Client: The target is a DprA winged helix domain-containing protein from unclassified Acidobacteriota, possibly just one domain of it. What site does the binder cover?

Consultant: A mostly helical face, with hydrophobic side chains flanked by glutamates. The structures and effects on binding discussed here are a prediction model's guesses, presumably sensible ones, and none is measured.

Client: Here is the target: MQAEKPEAEQRNLLVAAALNGSEKKLYELLNTEEPLVIDDIVERSGLNSSEVLATLFTLEMKGIIRQLPGKQFSKVLL

And the starting minibinder, 73 residues long: SSAEEEFERLASRLKPENRELARRMLRRVVEAPDFTEERLRRFVRALREGLEAARRGGDRPVLASLAAFLYLN

A model of the two together, with the target as the first chain:
């Protein structure tokens, strides 16, 4: 496990603070290295699929996450 | 185009922050290398259908409808 730089930690805290409940939950669940498929995100988050979809859309349009092939999602590396 | 004008009319019914998100999606649809008028019309249809589903509540059904368009087909 790599240690994050102090500046990256501050950026993550600022992004998370600007997010609402569902957005923050998905943001903290996702990572930059290993994309997750929608089904895994639904299962791990405990949110229904409609709420996960709406939340993924919001995060992607805000530039916080990105979609990868195979309905996978990861955080954008900042 | 008439589809983009319909988009603006429909999007005006969203809260401002969600309207901006929908505009970002519109830009992605219009600027995509695989752009077609049919895909734009399908996007506007997803917005319209989401708004009909949201008649009793807020914007979440609209965002879900747009996400389904983007991610599931």
């Amino acid at each position: 496990m790599q240690a994050e730089k102090p500046e990256a930690e501050q950026r993550n805290l600022l992004v998370a603070a600007a997010l609402n409940g569902s957005e923050k939950k998905l943001y903290e669940l996702l990572n930059t290295e290993e994309p997750l498929v929608i089904d895994d995100i639904v299962e791990r988050s405990g949110l229904n699929s409609s709420e996960v979809l709406a939340t993924l859309f919001t995060l992607e349009m805000k530039g916080i996450i990105r979609q990868l092939p195979g309905k996978q999602f990861s955080k954008v590396l900042l | 185009s008439s589809a983009e004008e319909e988009f603006e009319r429909l999007a005006s019914r969203l809260k401002p922050e969600n309207r901006e998100l929908a505009r970002r999606m519109l830009r992605r649809v219009v600027e995509a290398p695989d752009f077609t008028e049919e895909r734009l019309r399908r996007f506007v249809r997803a917005l319209r259908e989401g708004l009909e589903a949201a008649r009793r509540g807020g914007d979440r059904p609209v965002l879900a409808s747009l996400a389904a368009f983007l991610y599931l087909n």

How do they meet?

Consultant: The binder's second and fourth helices gather around target F57, with target L53, A54 and M61 extending the hydrophobic patch. Binder arginines pair with target E51 and E60. Each mutant is compared with the parent, meaning the best design so far, and every swap is in the binder.

Client: Take R28P with Y71N. In helix 2, R28 forms a salt bridge with target E60. In helix 4, Y71 lies against target L53, L56, F57, E60, Q67 and F73, hydrogen bonding to E60 and the L56 backbone. What happens?

Consultant: This mutant is a far poorer predicted binder, with no reliable placement on the target. Proline may disrupt helix 2, and asparagine is probably too small to replace the tyrosine ring, but their effects cannot be separated.

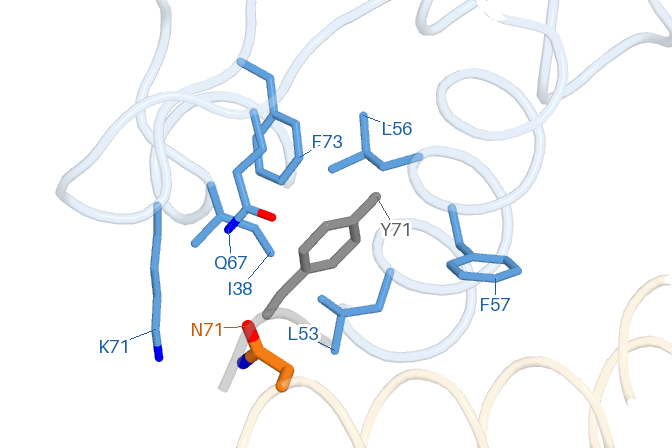
Y71N is shown near target L53, L56, F57 and F73, with the old side chain gray, the new one orange and target residues blue. Throughout, dashed lines are the polar contacts of just the one model drawn; a bond that most other predictions lack is treated as absent in the text.

Client: What about R24L in helix 2? The arginine rests on target M61 and hydrogen bonds to its backbone.

Consultant: That is a better predicted binder, and it becomes the parent. Leucine touches target F57 and M61, although binder L63 and A67 lose contact with that phenylalanine and Y71 loses its backbone hydrogen bond. A shorter, uncharged side chain plausibly suits this hydrophobic spot better than arginine.

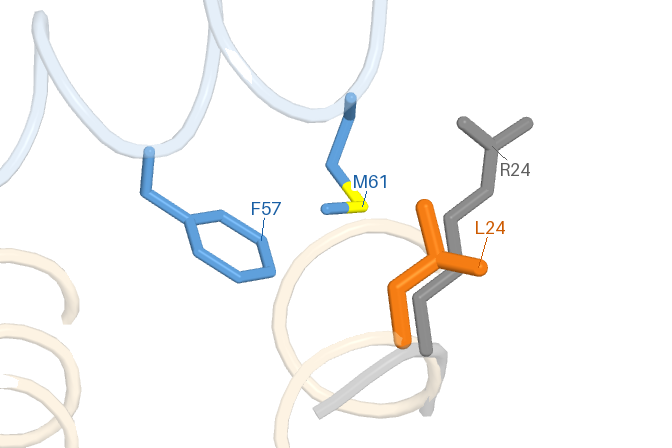
R24L is shown beside target F57 and M61, with the old binder laid onto the new pose.

Client: Suppose L24Y comes with R28D, replacing that leucine on target F57 and M61 and the arginine paired with target E60.

Consultant: The result is a much poorer predicted binder. Neither new residue keeps a consistent contact with the target. Aspartate may be repelled by target E60, and tyrosine may be too bulky for the leucine's place; either could be responsible.

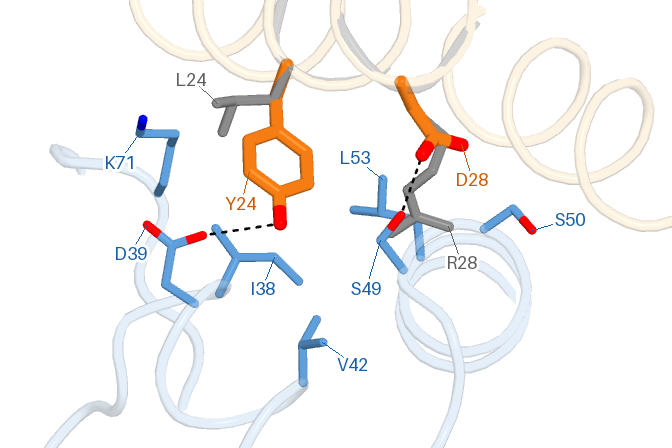
L24Y and R28D are shown with target I38, D39, S50 and L53, the old binder overlaid on the new pose.

Client: How do A67G and N73Q fare? A67 in helix 4 touches target L53, while N73 at the binder's tail has no lasting contact.

Consultant: Together they make a better predicted binder, and both carry forward. G67 only grazes target L53 and F57, and Q73 stays free. Binder L63 gains target A54 and F57, and L21 gains target T58, while L24, R60 and L72 give up some packing. Removing the methyl group may let the helix settle differently, though neither swap is tested alone.

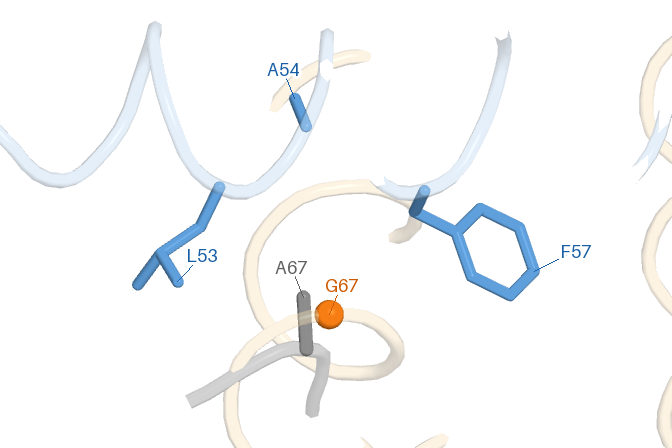
A67G is shown facing target L53, A54 and F57.

Client: L66, also in helix 4, leans on target F57. What does L66W do?

Consultant: It gives a far poorer predicted binder. Tryptophan still reaches target F57, but binder L21 loses target T58, L24 loses target M61, and Y71 loses a hydrogen bond to the target backbone. The large ring probably displaces its neighbors around the phenylalanine.

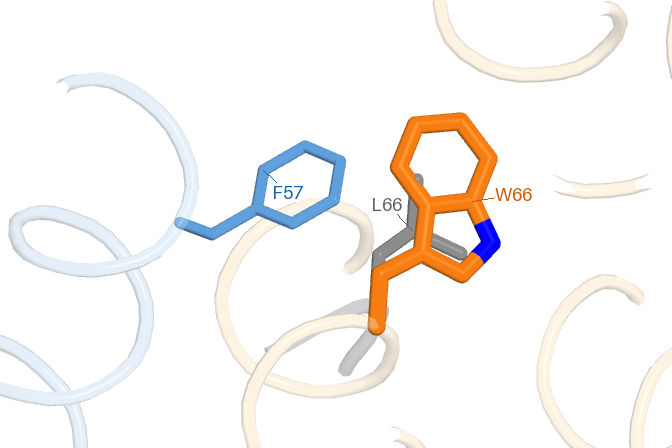
L66W is shown next to target F57.

Client: And L70Y? In the parent, this helix 4 leucine just brushes target F57, E60, M61 and Q67.

Consultant: That mutant is a poorer predicted binder. Tyrosine settles against target M61, so the contacts alone do not explain the decline. Perhaps a rigid aromatic ring fits this space awkwardly.

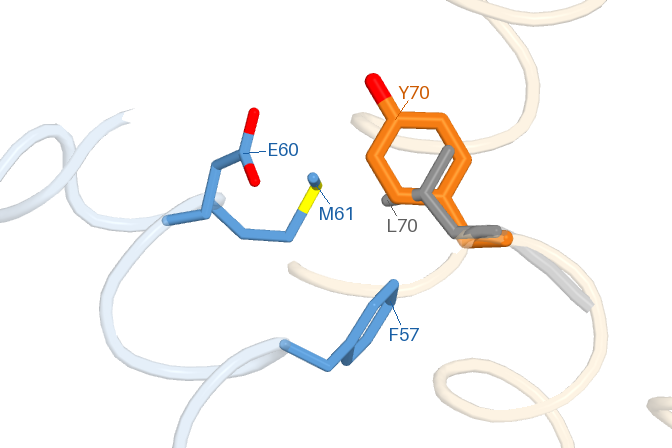
L70Y is shown with target F57, E60 and M61.

Client: Consider M25A with A68R. M25 in helix 2 contacts target F57, and A68 in helix 4 hardly reaches target L53.

Consultant: Here we get a better predicted binder, which takes over as parent. A25 still touches target F57, while R68 lies along target L53 and hydrogen bonds to target S50. Binder L21 also gains target F57, and L72 gains target K71. Alanine may make room while arginine extends the interface, but the credit belongs to the pair.

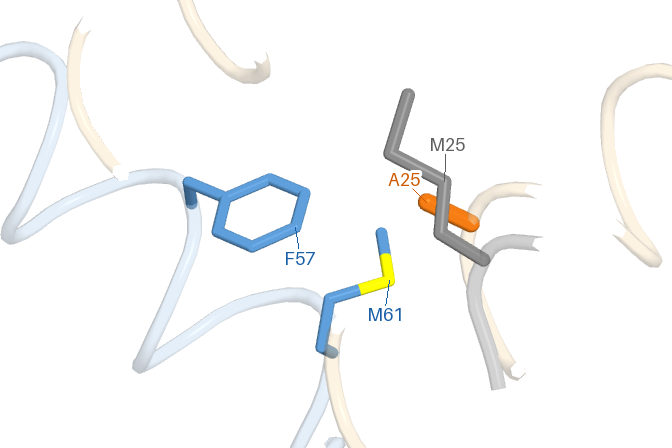
M25A is shown near target F57 and M61.

Client: What if that alanine against target F57 then changes, as A25Q?

Consultant: A poorer predicted binder results, so A25 stays. Glutamine keeps the contact with target F57, but binder L70 loses its own. This suggests that a longer, polar side chain at position 25 disturbs the packing around the ring.

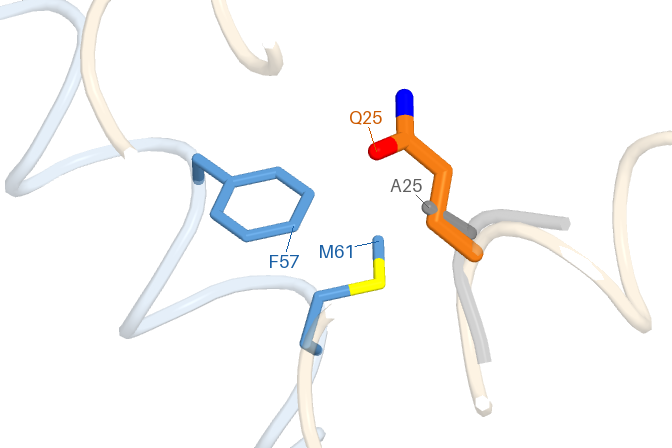
A25Q is shown alongside target F57 and M61.

Client: How about L63V with L70D? L63 covers target A54 and F57, and L70 now rests on F57 too.

Consultant: This is a far poorer predicted binder than the parent. V63 retains only target A54, and binder L21 also loses target F57. D70 still touches the ring but brings a negative charge close to target E60. Thinner packing and repulsion probably both contribute.

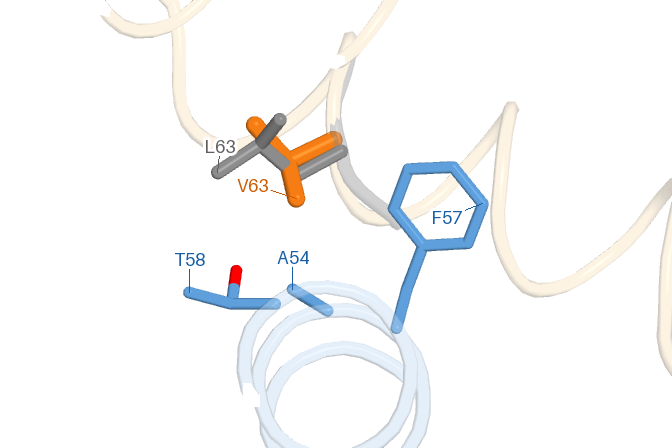
L63V is shown with target A54, F57 and T58.

Client: R60 in helix 4 makes a salt bridge with target E51, touches target A54 and hydrogen bonds to target T55. What follows from R60E?

Consultant: The mutant is about as good a predicted binder as the parent, which is kept. The new glutamate sits against target E51 despite their like charges, and binder R68 loses its hydrogen bond to target S50. The contacts would suggest a penalty, so this end of the interface may simply contribute little.

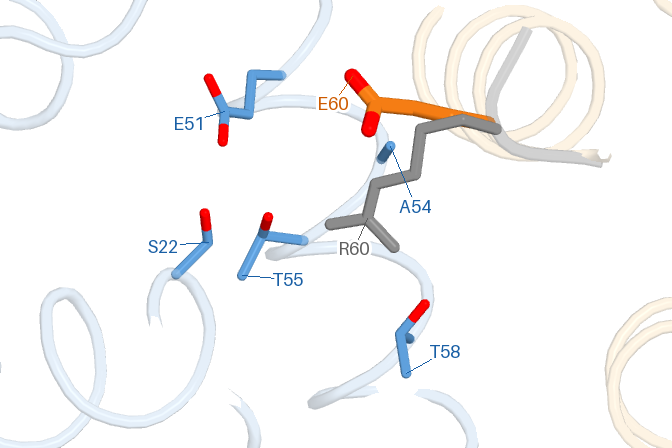
R60E is shown near target E51, A54 and T55.

Client: Now G67S with L70Y. G67 skims target L53 and F57, and L70 lies against F57.

Consultant: That combination is a much poorer predicted binder. Serine contacts both target residues and hydrogen bonds to the L53 backbone, while Y70 sits on target M61. Binder L21, R60 and A64 all lose packing. L70Y is already unfavorable in an earlier parent, and serine may add to the cost by propping the helix away.

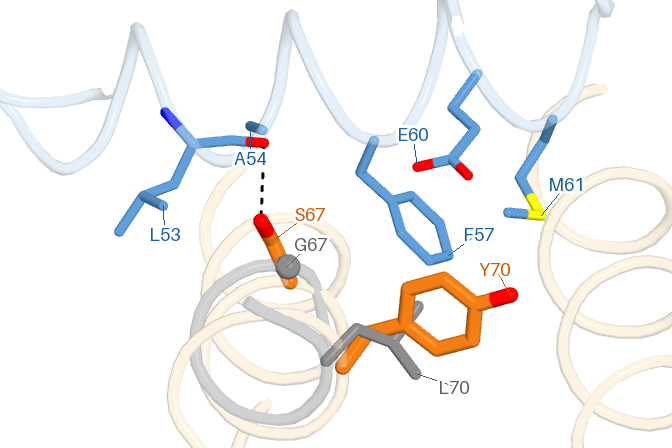
G67S and L70Y are shown with target L53, A54, F57, E60 and M61.

Client: What of L63M with R68W? L63 touches target A54 and F57, and R68 engages target S50 and L53.

Consultant: It is neither a better nor a poorer predicted binder, so the parent stands. Methionine preserves the leucine's contacts, as a flexible hydrophobic residue often can. Tryptophan loses the hydrogen bond and scarcely meets target L53, suggesting that the R68 contacts are dispensable.

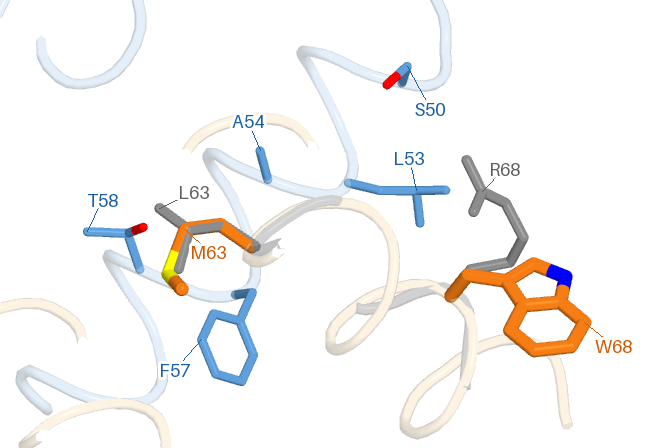
L63M and R68W are shown beside target S50, L53, A54 and F57.

Client: Take R28H with L66E, changing the salt bridge partner of target E60 and a leucine on target F57.

Consultant: They yield a far poorer predicted binder, for which no bound arrangement can be trusted. Burying glutamate beside a phenylalanine is probably costly, and histidine, shorter and mostly neutral, is unlikely to keep the salt bridge. How the loss divides between them is unknown.

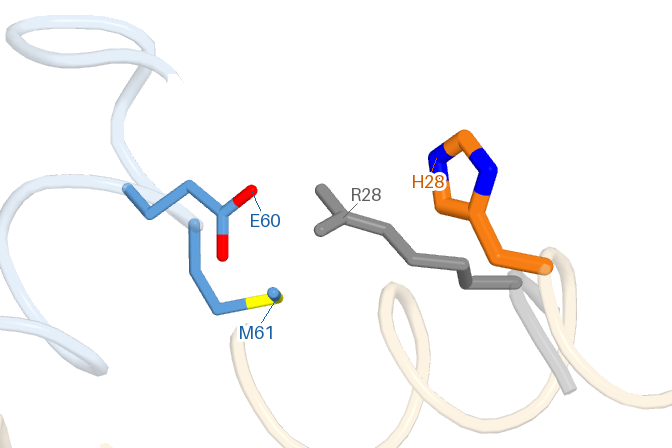
R28H is shown near target E60 and M61, with the mutant laid onto the parent's pose.

Client: And L24Q with R60E? L24 contacts target M61, while R60 meets target E51, A54 and T55.

Consultant: This one is a comparable predicted binder, and neither swap is kept. Q24 still lies on target M61, binder E60 again sits near target E51, and binder L21 loses target F57. Position 24 seems to accept a medium-sized neutral side chain even when it is polar.

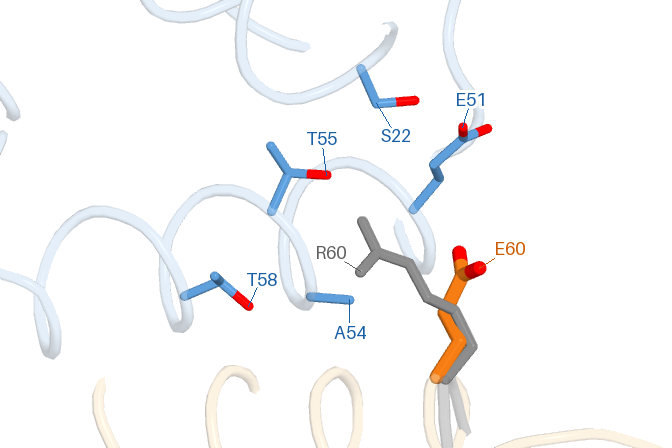
R60E is shown with target S22, E51, A54, T55 and T58.

Client: L21 in helix 2 spans target F57, T58 and M61, and R28 pairs with target E60. What do L21F and R28M do?

Consultant: They leave an essentially unchanged predicted binder, and the parent remains. F21 keeps those contacts and adds target K62, while M28 rests on target M61. The salt bridge therefore appears replaceable, at least here, where extra hydrophobic packing may compensate.

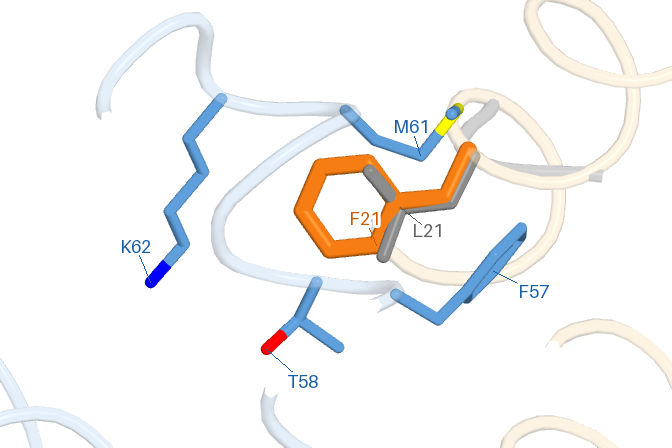
L21F is shown against target F57, T58, M61 and K62.

Client: How about R68K with L72M? R68 hydrogen bonds to target S50 and touches target L53, while L72, at the end of helix 4, touches target L53 and K71.

Consultant: As a predicted binder it is level with the parent, and it is not carried forward. Both new side chains keep target L53 but drop the other contacts. Their flexible carbon chains presumably cover that leucine well enough.

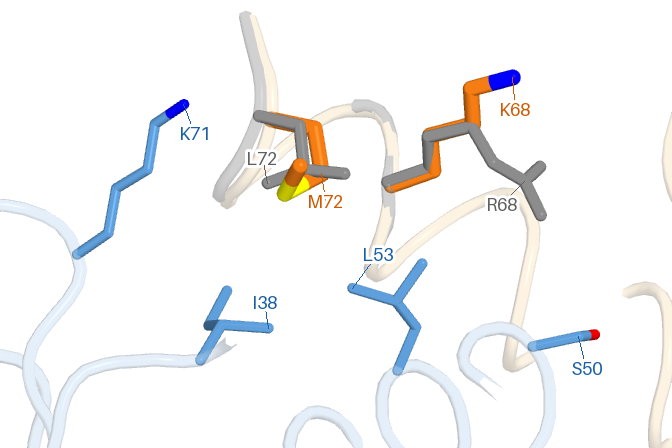
L72M and R68K are shown with target I38, S50, L53 and K71.

Client: What happens with V30K and R60K? V30 in helix 2 has no regular target contact, and R60 reaches target E51, A54 and T55.

Consultant: The mutant is a similar predicted binder, so the parent holds. K30 stays off the target, and K60 keeps the salt bridge with target E51 without the other contacts. That fits the tolerance already seen at position 60.

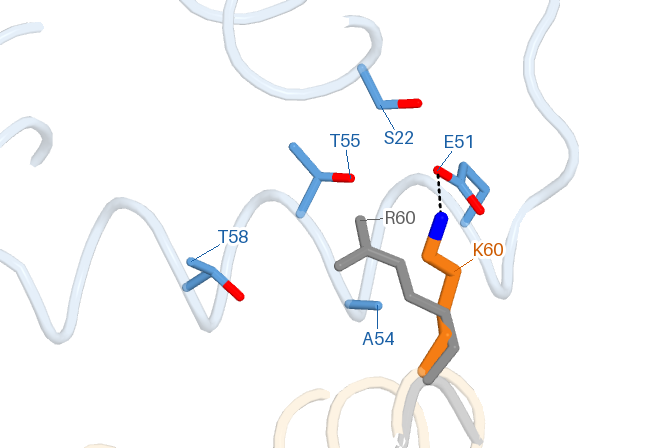
R60K is shown beside target E51, A54 and T55.

Client: And L66V with L70R, where both leucines press on target F57?

Consultant: That is roughly an equal predicted binder, and the parent is retained. Both new residues still touch target F57, and R70 adds a salt bridge with target E60. Arginine can probably lay its flexible stem on the ring while its charged tip reaches the glutamate, which neither tyrosine nor aspartate can do.

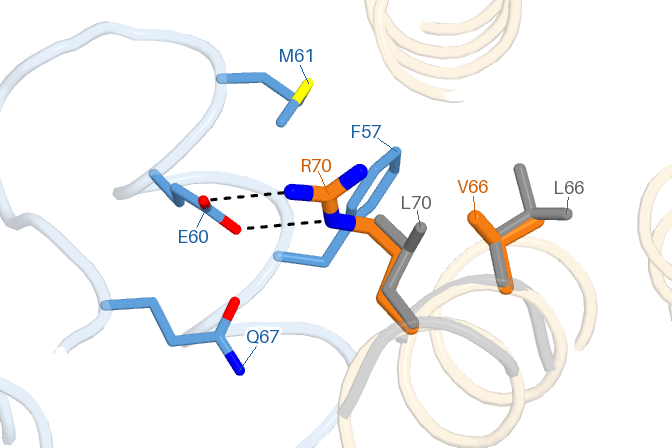
L70R and L66V are shown near target F57, E60, M61 and Q67.

Client: Which design comes out best overall?

Consultant: The one carrying R24L, M25A, A67G, A68R and N73Q. It is a far better predicted binder than the start, with a confidently modelled interface.

Its sequence is: SSAEEEFERLASRLKPENRELARLALRRVVEAPDFTEERLRRFVRALREGLEAARRGGDRPVLASLGRFLYLQ

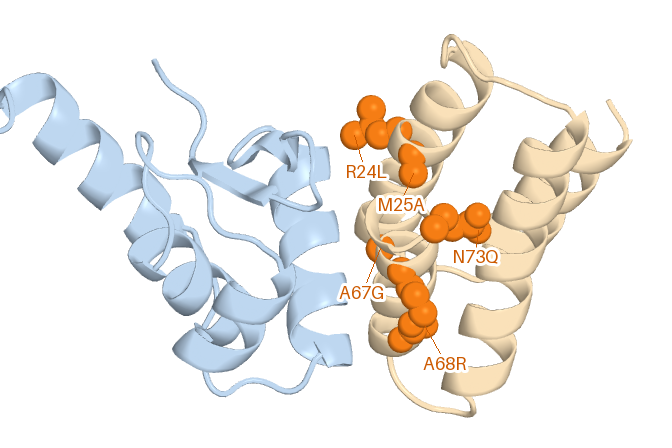
The final complex is shown with the target pale blue, the binder pale orange and the side chains that differ from the start as orange spheres.

Client: So what does this target want from a binder?

Consultant: The predictions favor a snug, uncrowded pocket around target F57, built from binder L21, A25, L63, L66, L70 and Y71. They favor small residues at 25 and 67, although glycine's gain comes only in a paired swap, and a medium-sized neutral residue at 24 against target M61. Positions 21, 63 and 66 suit hydrophobic side chains, of modest size at 66. Y71 has the broadest contacts and hydrogen bonds to target E60, so it looks worth keeping, though it is never changed alone.

The edges look more forgiving. Binder position 60 accepts either charge, and 68 and 72 tolerate some variety near target L53. At 28, arginine works in the models, as does methionine alongside F21.

The predictions disfavor tryptophan at 66, tyrosine at 70 and glutamine at 25. On the weaker evidence of paired swaps, they also argue against proline in helix 2, tyrosine at 24, and acidic residues at 28, 66 or 70, close to target F57 and E60.